Scientist: The target is translation initiation factor 1A, with this sequence: MGGRKPRGRGRSRGKGKKKGARPQLSKEEERRRIRMPRESEGEVLGVVLGLMGGSRMKVACKDGKERMCRIPGKLRNRVWVREGDVVIVRKWEIEGDKKGDVIWRYWPLQARILKEEGHI

The starting minibinder is: SRDELVAELLKDNMDRLHLFPNKSPEKYKEMMKLQIRDHFPYEDIDYAKHFKMADETVEEYLAQ

A model of the two together, with the target as the first chain:
Amino acid sequence: MGGRKPRGRGRSRGKGKKKGARPQLSKEEERRRIRMPRESEGEVLGVVLGLMGGSRMKVACKDGKERMCRIPGKLRNRVWVREGDVVIVRKWEIEGDKKGDVIWRYWPLQARILKEEGHI
Amino acid sequence: SRDELVAELLKDNMDRLHLFPNKSPEKYKEMMKLQIRDHFPYEDIDYAKHFKMADETVEEYLAQ
């Protein structure tokens, strides 16, 4: 049904978005469903390049920098990261160009929406 | 629909449970429910159905 098509046509699941799920949903509620990085908090989108052992990973960030990142202890069981995942990185205050914390992982539907909208 | 989105989230997270080996069934269920809390705000969590879906997803994983 769609599995034989090129990525752009057959790989999408219909809309992927919750079109018509609740006709009265405000744009604020829709926005809250896809968390966006807050630049004022030092947050940037990234893609996990590889897991480095010791709870560390390399992340290619949208600002053009590659960072060595970790998942903070309070999030360790909440942020489930694999190679290739789209994530939010919070840059460290010191060495923020080189180091950060992974604080959010987008599940596949959200990652596809971000790609389609040009955010990554 | 909301039910479909929760089911899709849970399916994705079921494929990731192997990243946390050696957890009790109760711990896996707790972690799966946290995924619902984190990705679907308070209003979406008022439905006990979604937490039951999380439990069933973990039971399915462990039965394999």

Every structure here, and every gain, loss or tie, is computed rather than measured.

After R16D, does the binder attach to the target better than before?

Colleague: No, it is predicted to attach less well. R16, in the binder's first helix, hydrogen-bonds to the backbone of target W80 and forms a salt bridge with target D85. Aspartate trades these for a hydrogen bond to the W80 side chain and salt bridges with target R82 and R105, while binder D12 loses its bridge to R105 and binder L17 leaves W80. Arginine's contacts seem to outweigh the like charges nearby, and the starting design stays.

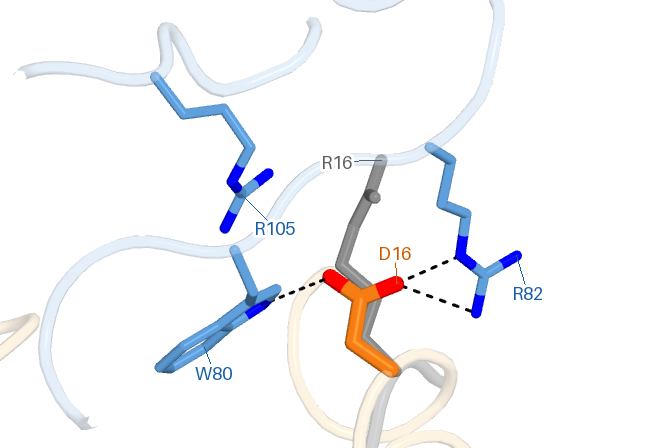
R16D beside target W80, R82 and R105, with the old side chain in gray, the new one in orange and target residues in blue. The close-ups each come from a single predicted structure, whose polar contacts are dashed; a bond that most other predictions lack is treated as absent in the text.

Scientist: Would you label the R16W mutant a gain, a loss or neutral for binding?

Colleague: A predicted loss. Tryptophan rests against target W80, V81 and R82, but makes neither the backbone hydrogen bond nor the D85 salt bridge, and binder N13 and L17 lose touch with W80. Both replacements suggest that arginine's polar contacts matter, so R16 is kept.

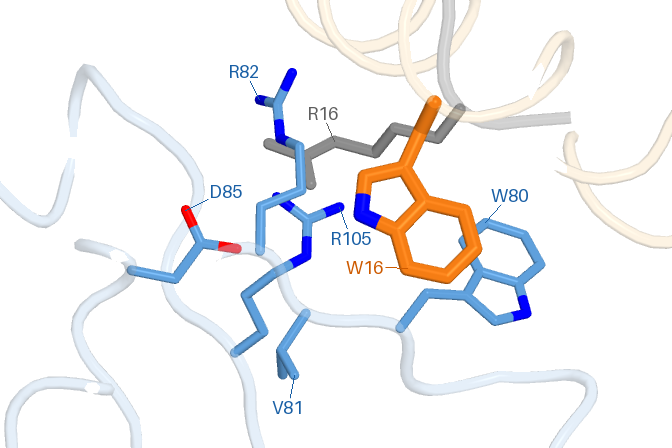
R16W with target W80, V81, R82, D85 and R105.

Scientist: Does I36V cost us anything in binding?

Colleague: No, it gains predicted binding and becomes the running best. Neither side chain at this second-helix position keeps in contact with the target, but the binder's neighboring Q35 picks up a hydrogen bond to target R105. The smaller valine may let the helix settle differently.

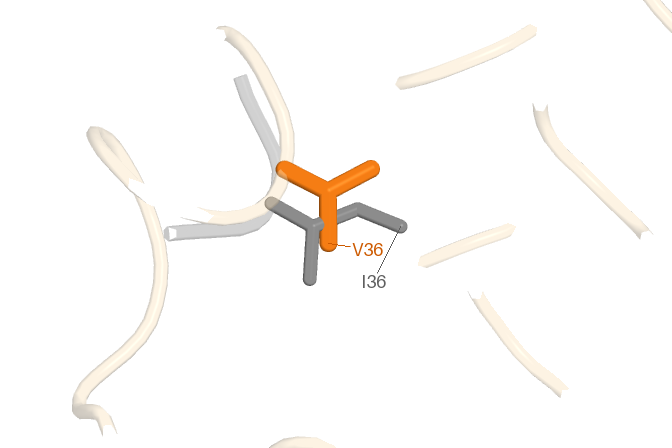
I36V, with no target residue near enough to be drawn.

Scientist: With V36 in place, does N13M make the binder attach better?

Colleague: No, modelled binding is weaker, so N13 stays. This first-helix asparagine touches target W80 and hydrogen-bonds to target R105. Methionine touches both without that bond, and binder Q35 loses its own bond to R105. A new contact between binder Y42 and target R33 apparently fails to compensate.

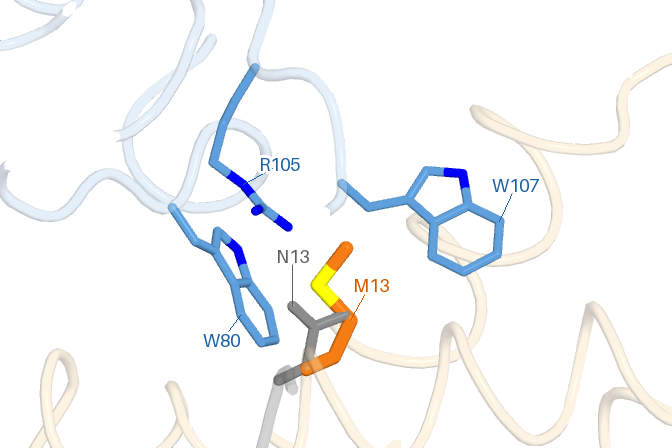
N13M near target W80, R105 and W107.

Scientist: Is F20W a gain, a loss or neutral?

Colleague: A large computed loss. Either ring at this binder loop position lies against target W80, but with tryptophan, binder M32 loses contact with W80 and binder Q35 loses its bond to target R105. The larger ring probably disturbs the fit of its neighbors.

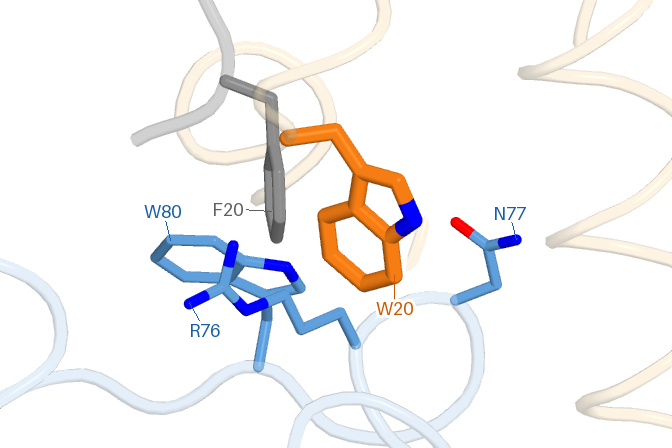
F20W alongside target R76, N77 and W80.

Scientist: Is there a binding cost to H39W?

Colleague: Yes, a heavy one is predicted. H39, in the binder's second helix, sits against target W104 and W107. Tryptophan keeps both, reaches target R105 and adds a backbone hydrogen bond to target R33. Those contacts don't explain the drop, though the extra bulk may be hard to accommodate.

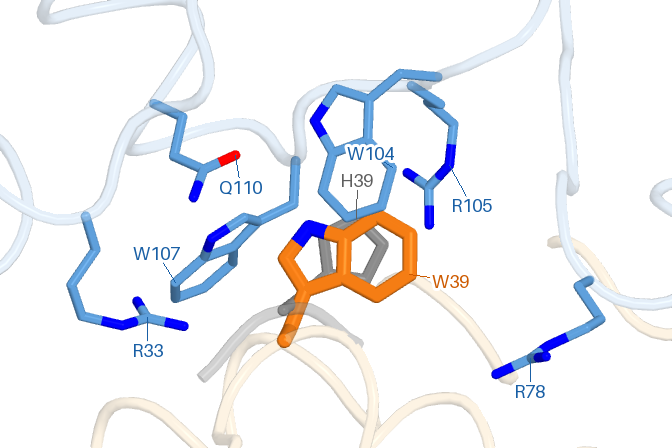
H39W among target R33, R78, W104, R105, W107 and Q110.

Scientist: Does the binder hold on better after L34V?

Colleague: Yes, it is expected to, and L34V joins I36V in the running best. Leucine and valine both meet target R78 from the second helix, and binder Y42 now contacts target R33. The shorter side chain may allow better seating, although that Y42 contact also appears with N13M and so is no guarantee of improvement.

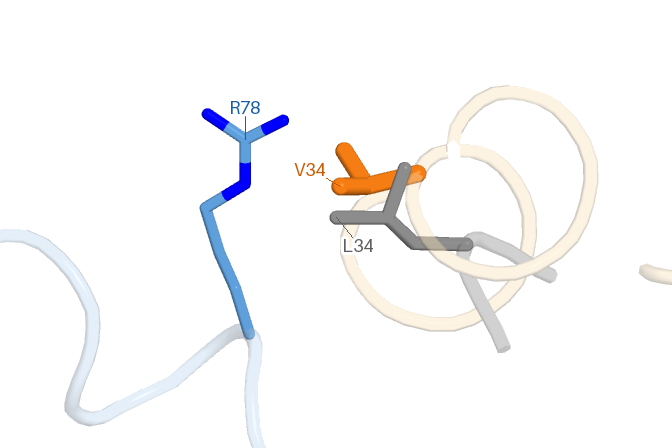
L34V next to target R78.

Scientist: How would you label P41W: gain, loss or neutral?

Colleague: A large predicted loss. Neither residue in this binder loop makes a lasting target contact, so the interface offers no explanation. Proline restricts the backbone and may help hold the loop's shape.

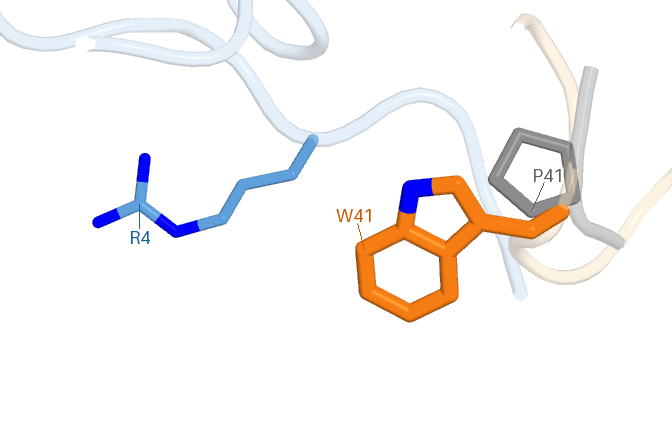
P41W with target R4.

Scientist: Do we give up any binding with D15N?

Colleague: No, computed binding holds about level. Aspartate in the first helix only grazes target R82, whereas asparagine brings a backbone hydrogen bond to it, and binder L19 also reaches R82. These may just offset the lost negative charge. The running best keeps D15.

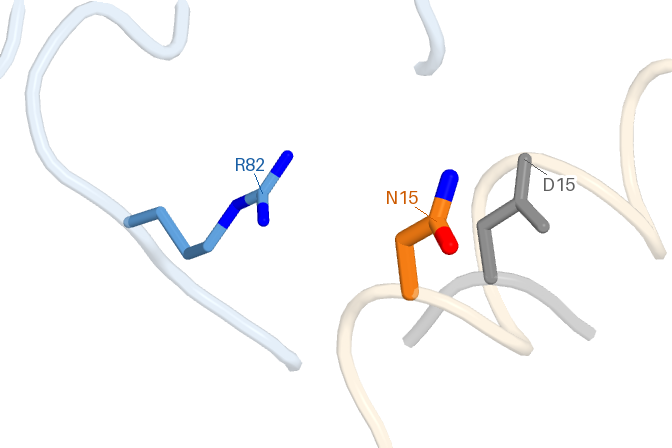
D15N beside target R82.

Scientist: Does the E8L mutant attach any better?

Colleague: No, it is modelled to attach about as before, and the substitution is not carried forward. Both side chains lean on target W107 from the first helix, suggesting that this contact needs no charge. Binder L19 again reaches target R82, without evident benefit.

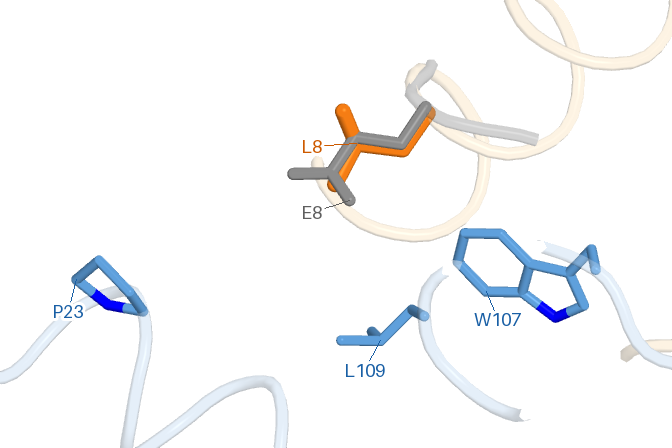
E8L near target P23, W107 and L109.

Scientist: Gain, loss or neutral for D12E?

Colleague: Neutral in the predictions, so D12 remains. Both acids form a salt bridge from the first helix to target R105 and touch target P108. With the charge preserved, the extra length seems to be tolerated.

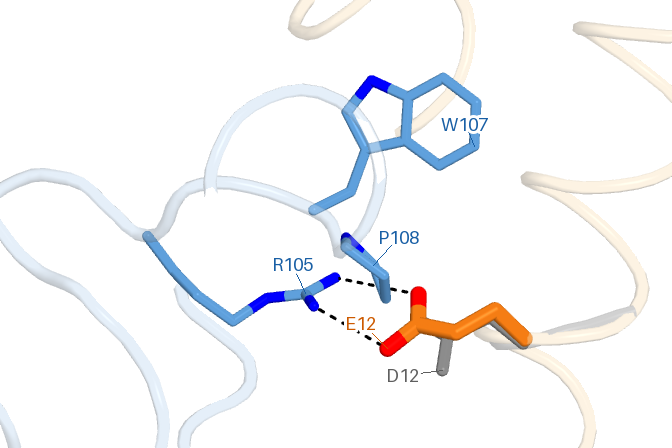
D12E with target R105, W107 and P108.

Scientist: Does N13Q cost us anything?

Colleague: Yes, predicted binding falls. Glutamine retains asparagine's contact with target W80 and hydrogen bond to target R105, and binder L19 now touches W80 too, so the contacts don't account for it. Glutamine and methionine are both longer than asparagine, which suggests that size matters here.

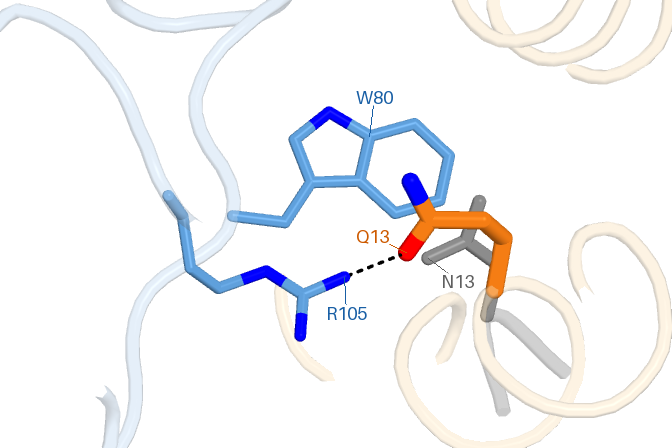
N13Q beside target W80 and R105.

Scientist: Is attachment better after S1L?

Colleague: No, it is computed to be far weaker. Serine at the binder's N-terminus has no stable target contact, and leucine merely brushes target L25. An exposed hydrophobic group may be unfavorable, but the size of the loss is unexplained.

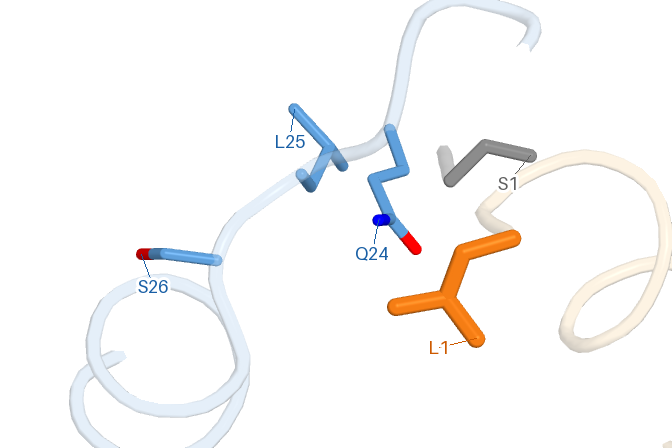
S1L near target Q24, L25 and S26.

Scientist: Which label fits L17F: gain, loss or neutral?

Colleague: Loss, and a large one in the model. Phenylalanine contacts target W80 from the first helix, as leucine does, but binder M32 comes away from W80. As with F20W, a bigger side chain appears to crowd the group surrounding that tryptophan.

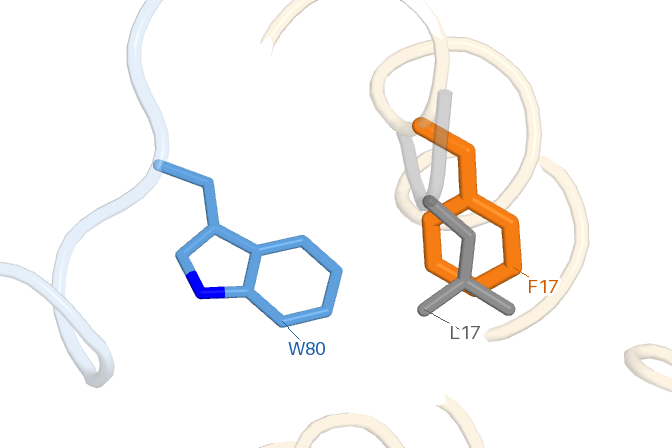
L17F next to target W80.

Scientist: Does Q35N carry a cost in binding?

Colleague: Yes, binding is predicted to weaken. Glutamine in the second helix touches target W80 and hydrogen-bonds to the backbone of target R78. Asparagine keeps only the W80 contact, probably because its amide cannot reach as far. The running best still carries just I36V and L34V.

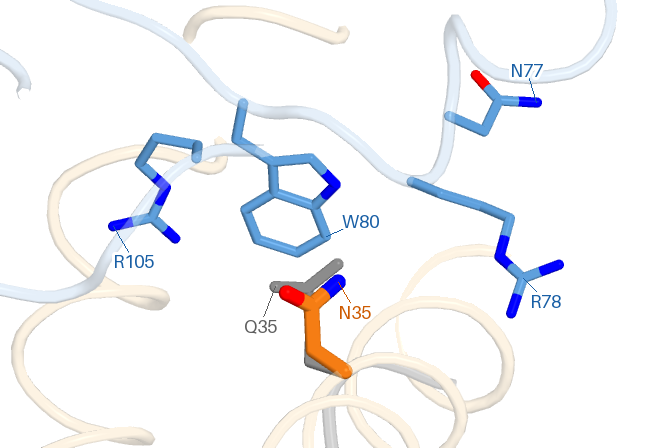
Q35N among target N77, R78, W80 and R105.

Scientist: After L9F, does the binder attach better?

Colleague: Yes, it is predicted to attach better, and this mutant becomes the running best. Like leucine, phenylalanine lies against target W107 from the first helix. An aromatic ring may suit that flat indole well enough to outweigh the contact that binder H39 loses with W107.

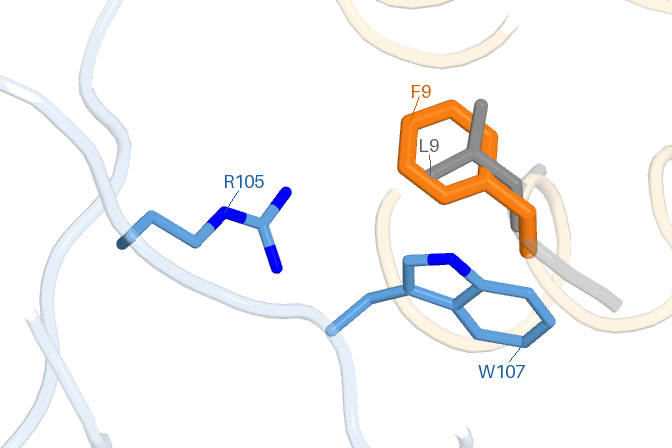
L9F beside target R105 and W107.

Scientist: Which design is best overall?

Colleague: The one combining L9F, L34V and I36V. Its predicted binding is far better than the starting design's, and its interface is modelled with confidence. Its sequence is: SRDELVAEFLKDNMDRLHLFPNKSPEKYKEMMKVQVRDHFPYEDIDYAKHFKMADETVEEYLAQ

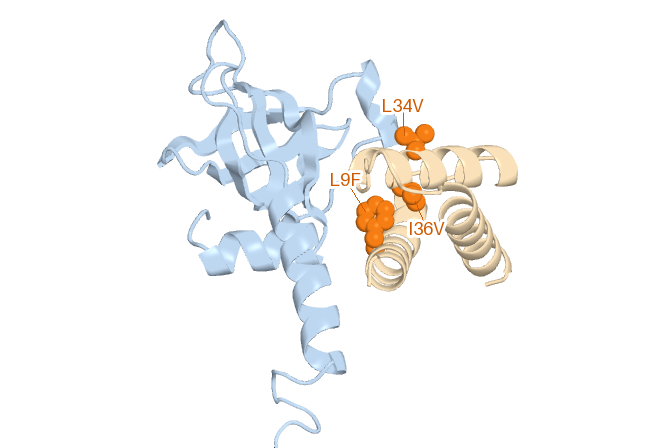
The final complex, with the target in pale blue, the binder in pale orange and the side chains changed by L9F, L34V and I36V as orange spheres.

Scientist: So what does this target want from a binder?

Colleague: The predictions favor a close fit around its tryptophans and polar partners for its arginines. Target W80 is surrounded by binder N13, R16, L17, F20, M31, M32 and Q35. Among the residues tried, arginine does best at 16, reaching target D85 and the W80 backbone. The short amide of asparagine suits 13, which bonds to target R105, and the longer one of glutamine suits 35, which bonds to the target R78 backbone.

Target W107 is covered by binder L5, E8, F9 and F40, with phenylalanine preferred to leucine at 9 and charge apparently optional at 8. Binder D12 pairs with target R82 and R105, and glutamate is also tolerated at 12. Binder D38 pairs with target R78 and joins binder H39 against target W104, while binder H39, F40 and Y42 engage target R33.

The predictions also favor compact valines at binder positions 34 and 36. They argue against larger aromatics at 17, 20 and 39, longer side chains at 13, and aspartate or tryptophan at 16. Leucine at 1 and tryptophan at 41 are disfavored too, even though they have little or no contact with the target.